An isoleucine in a loop of the Phytophthora Crinkler effector protein N-terminal domain-containing protein offers the starting nanobody two kinds of grip: a side chain to pack against and a backbone to hydrogen-bond with.

Target: MVEISLKCAIVGQPGTFDVTIDDGKKVSVLKNMIKDKNSTSITCDSKDLKLFLAKTDGGWMRDVDPAVLELTEGRIHPDVQTLIDGKRMGETWSIKDVLEANDMATPQSRQVHVLVVVPEGI

Starting nanobody: QVQLQESGGGLVQAGGSLRLSCAASGSDGRINIAGWYRQAPGKEREQVAGINYRGRTFYADSVKGRFTISRDNDTVYLQMNSLKPEDTAVYYCAALIFYSGGSDTIRFYWGQGTQVTVSS

Backbone model:
């Protein structure tokens, strides 16, 4: 098991945040940690969060990519639409298994790794 | 099955106003993030406005100060004031829809579009 740092972005909210986690942990544990870091802005149960790998054709999204910046400003970039309509991270999978199944390189700095959809509405 | 339906388009003189509505019909789906997009002939589709589940809004520079996006649980609105001929386009709403009790809970949907024509 290897400790990794995952940069997360919540769809429709500005900014990113880091979660440090062992890659042997399940996606459900990652959801708990995401909610804990955002307890004032996430009111749903952590199990209801939907997580997506922030991948592009060339690997991980960059933290300065227009798609990421537009997402945090409330825009819905076509690349993000494709990601959200695609396969989400399965909550019973280990993070390592999700990364390997998707042929992802080791997460690095200046990237965004996880897109978070909070299923809340008015 | 959820469908988005736009209404309120039409022909208007420059300087006029229109209010577009986009209703989610069908099941118990709830709107998370929604936006209005437009596509003029020969142009790429562009987002002109967006609104998230906390009410934060986005506007393209070309419409800022003239357009206002708003929403309730199942309807998204676009108030368009001080319309210009360059606002002529087909306007589409789009939304990320979720179901609080469903087994597959989140999908992105597009409406069919409504024509807005602004004459000079």

All structures and binding outcomes here are computed predictions, not measurements. Numbering is sequential along each chain, not by antibody convention. Mutated residues are always the binder's, and the partners they touch are the target's. Each step builds on the current lead, which changes only where stated.

## Step 1: positions 53, 108

The mutations are tyrosine 53 to leucine and phenylalanine 108 to tyrosine. In CDR2, Tyr53 hydrogen-bonds to Gln13 and touches Val118; in CDR3, Phe108 rests against Ile76 and Gln81. The predicted interaction suffers. No reliable pose emerges, so contacts cannot explain why.

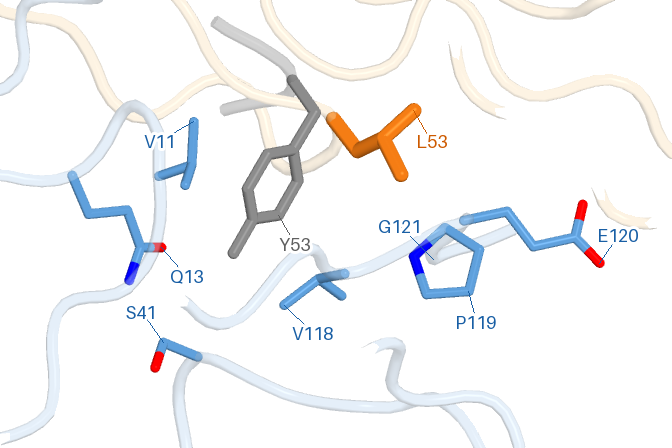
Tyrosine 53 to leucine near Gln13 and Val118, with the old side chain gray, the new orange and target residues blue. The close-ups each come from a single predicted structure, whose polar contacts are dashed; some don't hold up in repeat predictions, and the text doesn't count them.

## Step 2: positions 54, 58, 103

This step takes arginine 54 to asparagine, phenylalanine 58 to proline and serine 103 to proline. In CDR2, Arg54 touches Ser41 and Phe58 touches Arg75; Ser103 in CDR3 has no steady partner. The binder is now predicted to bind far more readily and becomes the current lead.

Asn54 hydrogen-bonds to the Gly12 backbone, Pro58 meets Gly74 and Arg75, and Pro103 makes no lasting contact. Binder Ile31, Tyr37 and Asn52 gain hydrogen bonds to Ile122, Gln81 and Gly74, respectively. Smaller side chains may let CDR2 settle closer, though no mutation is isolated.

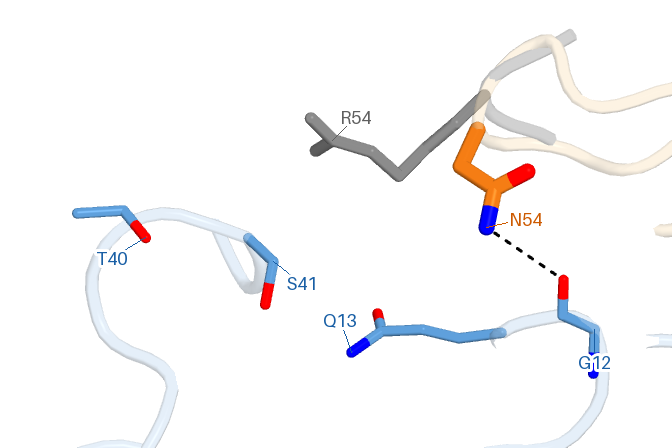
Arginine 54 to asparagine, near target Gly12 and Ser41.

## Step 3: positions 31, 33, 106

Next come isoleucine 31 to valine, isoleucine 33 to asparagine and isoleucine 106 to phenylalanine. In CDR1, Ile31 contacts Ile122, and Ile33 touches Val11 and Ile76; Ile106 in CDR3 touches Val117. Predicted binding is higher, and all three carry forward.

Asn33 hydrogen-bonds to the Val11 backbone while still touching Ile76, and Phe106 lies against target Lys50, Phe52 and Arg88. These gains plausibly outweigh a lost backbone hydrogen bond at Val31 and reduced packing by binder Phe98.

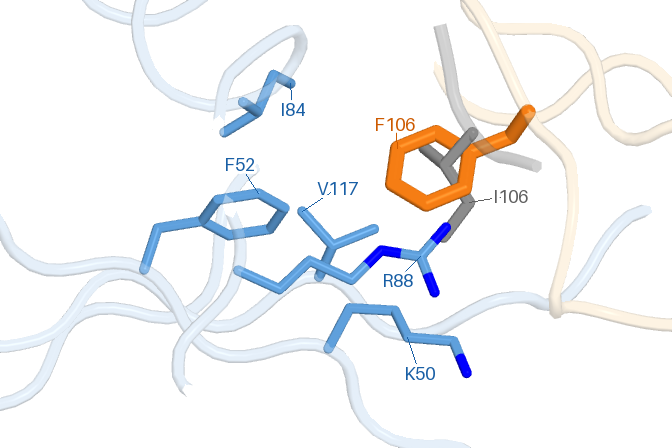
Isoleucine 106 to phenylalanine, near target Lys50, Phe52 and Arg88.

## Step 4: positions 52, 59

CDR2 receives asparagine 52 to tryptophan and tyrosine 59 to phenylalanine. Asn52 hydrogen-bonds to the Gly12 and Gly74 backbones; Tyr59 grazes Arg75. The modelled interaction suffers badly, with no trustworthy pose. Tryptophan is probably too bulky to bridge these two target loops.

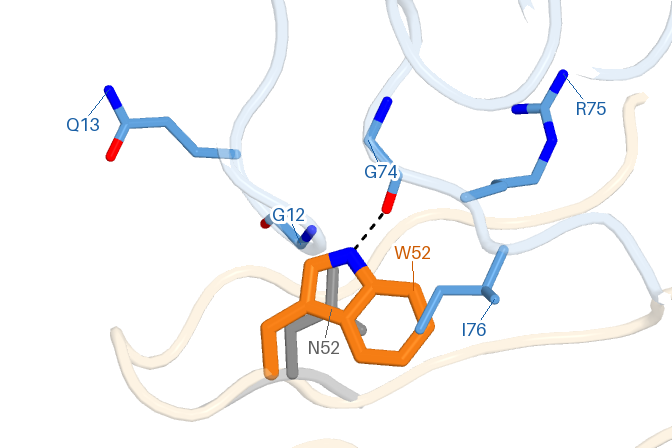
Asparagine 52 to tryptophan, near target Gly12 and Gly74.

## Step 5: positions 33, 59, 105

The mutations are asparagine 33 to aspartate, tyrosine 59 to phenylalanine and threonine 105 to asparagine. Asn33 bonds to the Val11 backbone, Tyr59 brushes Arg75, and Thr105 in CDR3 lacks a steady partner. The binder is expected to bind much less readily, and its placement is uncertain. Aspartate may fail because it cannot donate a hydrogen bond.

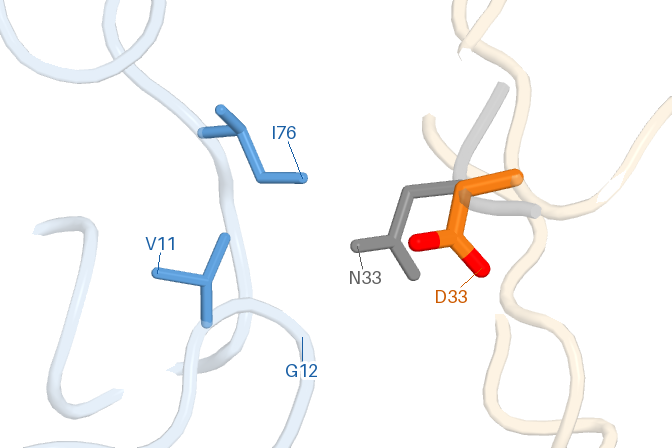
Asparagine 33 to aspartate, overlaid on the earlier pose near target Val11 and Ile76.

## Step 6: positions 32, 58, 98

This step combines asparagine 32 to threonine, proline 58 to arginine and phenylalanine 98 to glycine. Asn32 in CDR1 bonds to the Val118 and Glu120 backbones, Pro58 meets Gly74 and Arg75, and Phe98 in CDR3 touches Pro119. Computed binding is far lower. No dependable pose results, perhaps because all three CDRs are disturbed together.

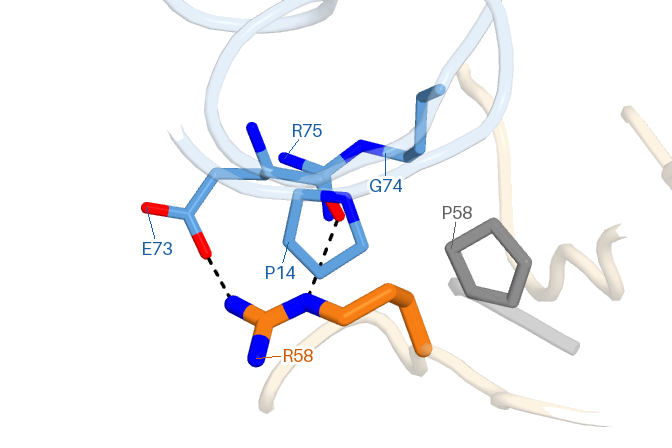
Proline 58 to arginine, near target Gly74 and Arg75.

## Step 7: positions 33, 53, 103

The variant carries asparagine 33 to leucine, tyrosine 53 to phenylalanine and proline 103 to isoleucine. Asn33 bonds to Val11; in this lead Tyr53 touches Ile10, Gly12 and Val118, and Pro103 touches Asp48 and Pro119. The predicted interaction suffers.

Phe53 keeps its packing and adds Glu120, but Leu33 retains only Ile76, and Ile103 loses steady contact. Binder Gln47 also loses its backbone bond to Arg75. The missing hydrogen bonds likely contribute.

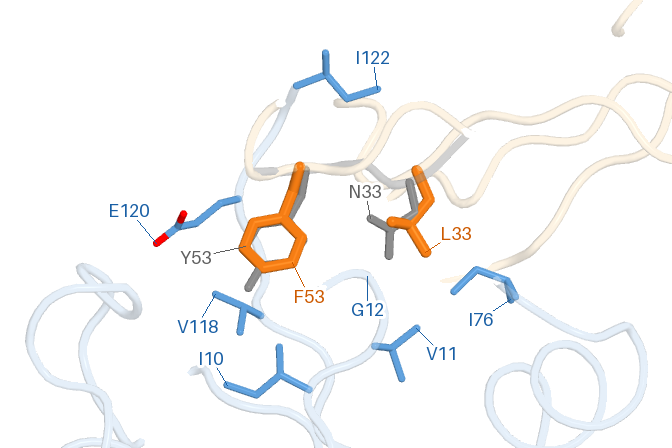
Tyrosine 53 to phenylalanine and asparagine 33 to leucine, near target Val11, Ile76 and Val118.

## Step 8: positions 33, 96, 108

Asparagine 33 to leucine returns with leucine 96 to tryptophan and phenylalanine 108 to glutamine. Asn33 bonds to Val11, Leu96 in CDR3 grazes Ile84 and Val117, and Phe108 contacts Gln81 and Asp85. The binder is predicted to bind far less readily, without a convincing pose. Crowding at 96 and lost packing at 108 are possible causes.

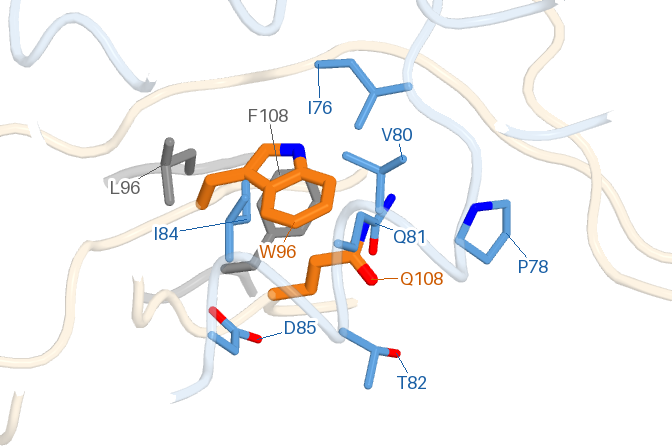
Phenylalanine 108 to glutamine and leucine 96 to tryptophan, overlaid on the earlier pose near target Gln81 and Ile84.

## Step 9: positions 53, 59, 94

The mutations are tyrosine 53 to methionine, tyrosine 59 to arginine and alanine 94 to isoleucine. Tyr53 covers Ile10, Gly12 and Val118, Tyr59 brushes Arg75, and Ala94 in CDR3 skims Gln81. Modelled binding is much lower, and the pose unresolved. Flexible methionine may substitute poorly for a flat ring.

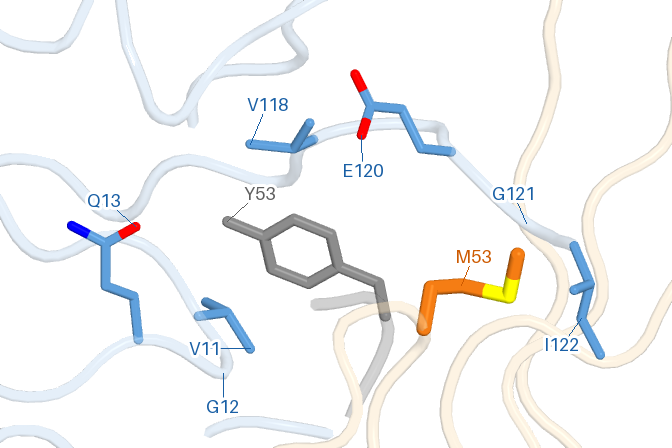
Tyrosine 53 to methionine, overlaid on the earlier pose near target Gly12 and Val118.

## Step 10: positions 99, 105

CDR3 receives tyrosine 99 to serine and threonine 105 to aspartate. Neither original residue touches the target consistently. The predicted interaction benefits, making this the current lead. The replacements also lack steady partners, so contacts do not explain the gain.

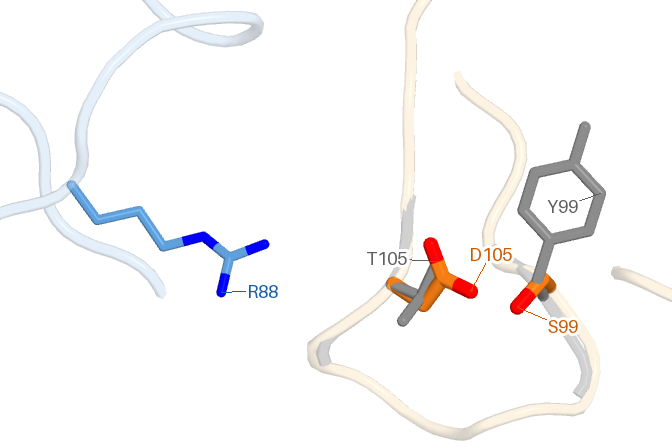
Threonine 105 to aspartate and tyrosine 99 to serine, with target Arg88.

## Step 11: positions 31, 97, 102

This step takes valine 31 to isoleucine, isoleucine 97 to valine and glycine 102 to asparagine. Val31 grazes Gly121; the two CDR3 residues make no lasting contact. The binder is expected to bind about as before, and the lead stays. Ile31 only brushes Gly121 and Ile122, and the others remain unengaged, which may explain the tolerance.

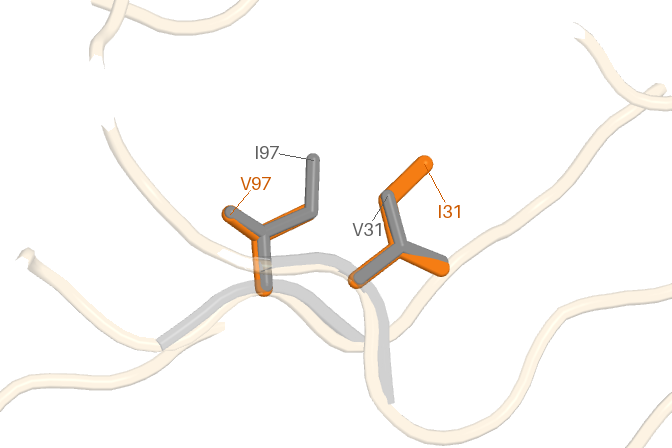
Valine 31 to isoleucine and isoleucine 97 to valine, with no target residue close enough to draw.

## Step 12: positions 33, 53, 58

The variant carries asparagine 33 to aspartate, tyrosine 53 to phenylalanine and proline 58 to tyrosine. Asn33 bonds to Val11; Tyr53 touches Ile10, Gly12, Val118 and Glu120; Pro58 meets Gly74 and Arg75. Predicted binding is far lower, with no reliable placement. Aspartate is again a suspect, as is bulk at 58.

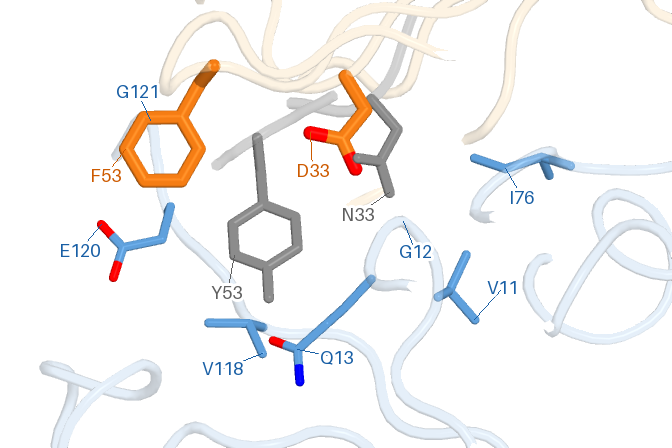
Tyrosine 53 to phenylalanine and asparagine 33 to aspartate, overlaid on the earlier pose near target Val11 and Val118.

## Step 13: positions 30, 103, 107

The mutations are arginine 30 to histidine, proline 103 to isoleucine and arginine 107 to leucine. Arg30 in CDR1 skims Gly121, Pro103 rests on Asp48 and Pro119, and Arg107 brushes Asp85. The computed interaction suffers severely, leaving the pose in doubt. CDR3 may miss proline's rigidity or arginine's attraction to target Asp85.

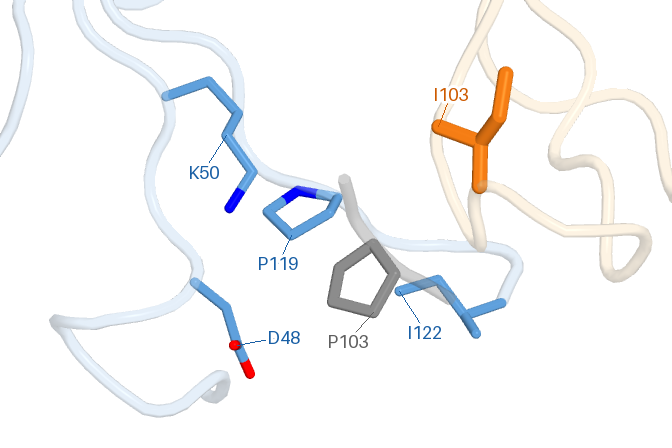
Proline 103 to isoleucine, overlaid on the earlier pose near target Asp48 and Pro119.

## Step 14: positions 33, 54, 58

This step combines asparagine 33 to valine, asparagine 54 to leucine and proline 58 to tyrosine. The asparagines bond to the Val11 and Gly12 backbones, respectively; Pro58 meets Gly74 and Arg75. The binder is predicted to bind much less readily.

Val33 touches Gly12 and Ile76, Leu54 touches Ser41, and Tyr58 hydrogen-bonds to Arg75. These contacts apparently cannot replace the asparagine bonds, or those that binder Gln47 loses to Arg75 and Ile76.

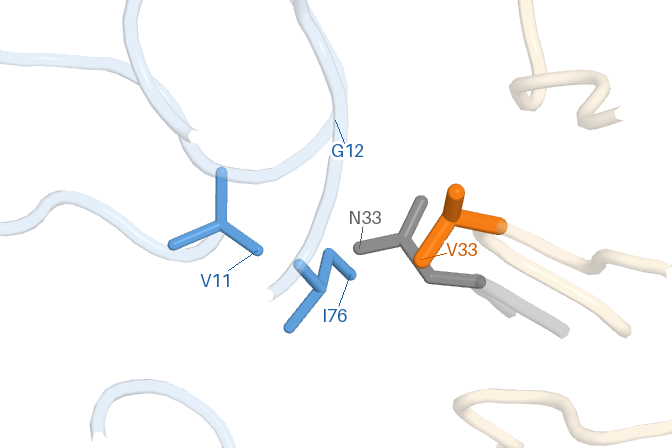
Asparagine 33 to valine, near target Val11, Gly12 and Ile76.

## Step 15: positions 52, 106

The mutations are asparagine 52 to threonine and phenylalanine 106 to glutamine. Asn52 bridges Gly12 and Gly74; Phe106 lies against target Lys50, Phe52 and Arg88. Modelled binding is far lower, without a dependable pose. Threonine may be too short for the bridge, and glutamine lacks the ring's packing surface.

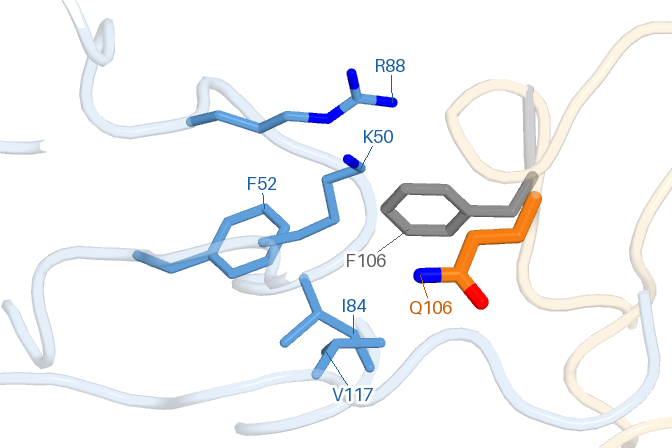
Phenylalanine 106 to glutamine, overlaid on the earlier pose near target Lys50, Phe52 and Arg88.

## Step 16: positions 58, 103, 106

The variant carries proline 58 to tyrosine, proline 103 to aspartate and phenylalanine 106 to isoleucine. Pro58 meets Gly74 and Arg75; Pro103 touches Asp48 and Pro119; Phe106 covers Lys50, Phe52 and Arg88. The predicted interaction suffers greatly.

Tyr58 keeps only Arg75, Asp103 grazes Arg88, and Ile106 touches just Val117. Binder Asn33 loses its Val11 bond while Tyr53 and Asn54 bond to target Ser41, suggesting a shift into a poorer fit.

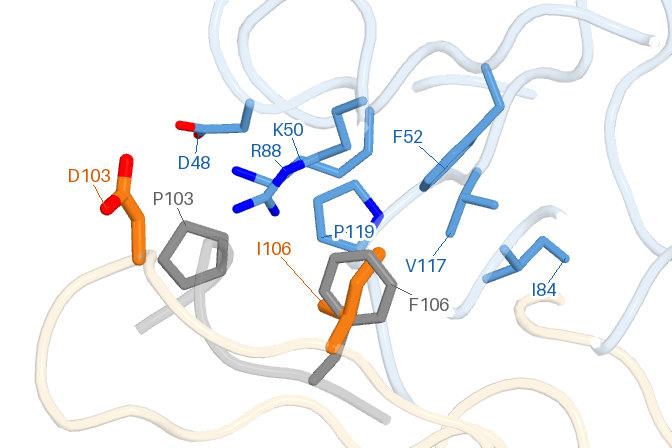
Phenylalanine 106 to isoleucine and proline 103 to aspartate, near target Asp48, Phe52 and Val117.

## Step 17: positions 54, 103, 104

This step takes asparagine 54 to leucine, proline 103 to isoleucine and aspartate 104 to glutamine. Asn54 bonds to Gly12, Pro103 touches Asp48 and Pro119, and Asp104 forms a salt bridge with Lys50. The binder is expected to bind less readily.

Ile103 keeps both partners, but Leu54 moves to Ser41, and Gln104 reduces the salt bridge to a hydrogen bond. Binder Asn33 and Asn52 lose their bonds to Val11 and Gly74, so weaker polar anchoring is the likely cause.

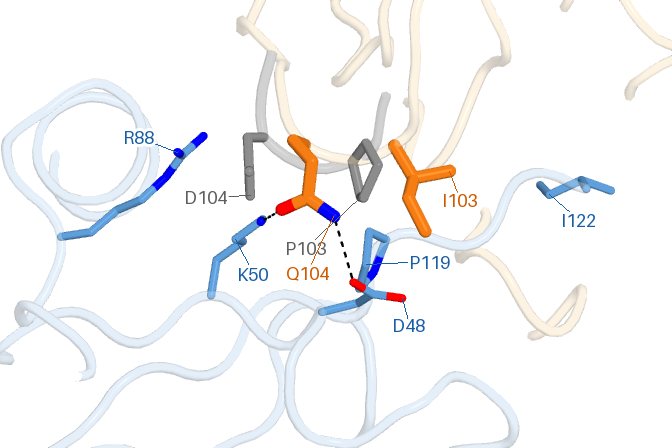
Proline 103 to isoleucine and aspartate 104 to glutamine, near target Asp48, Lys50 and Pro119.

## What this target wants

The best design is the step 10 lead, predicted to bind far better than the start. It carries the mutations of steps 2, 3 and 10.

Final nanobody: QVQLQESGGGLVQAGGSLRLSCAASGSDGRVNNAGWYRQAPGKEREQVAGINYNGRTPYADSVKGRFTISRDNDTVYLQMNSLKPEDTAVYYCAALIFSSGGPDDFRFYWGQGTQVTVSS

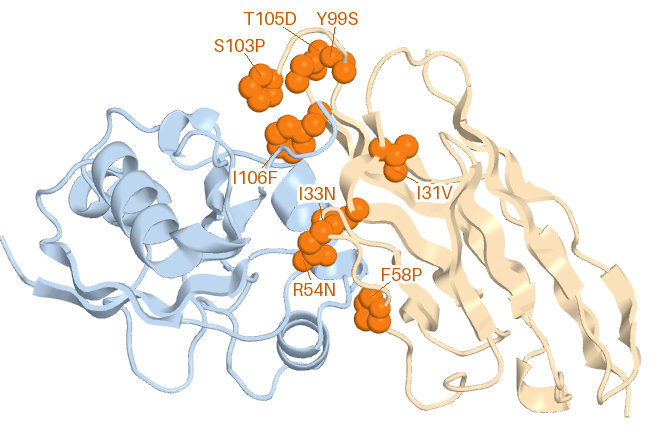
The final complex, target pale blue and binder pale orange, with side chains that differ from the start as orange spheres.

The predictions favor small, neutral hydrogen-bonding side chains facing the target's loop backbones: asparagine at binder positions 32, 33, 52 and 54. They favor aromatic packing at 53, 98, 106 and 108, proline at 58 and 103, and aspartate at 104 opposite target Lys50. Binder framework residues Tyr37 and Gln47, never mutated, hold the backbone of target Ile76.

They disfavor charged or hydrophobic replacements for those asparagines, bulk at 58, and removal of the interface rings. Because every step combines mutations, each single-position preference remains an inference.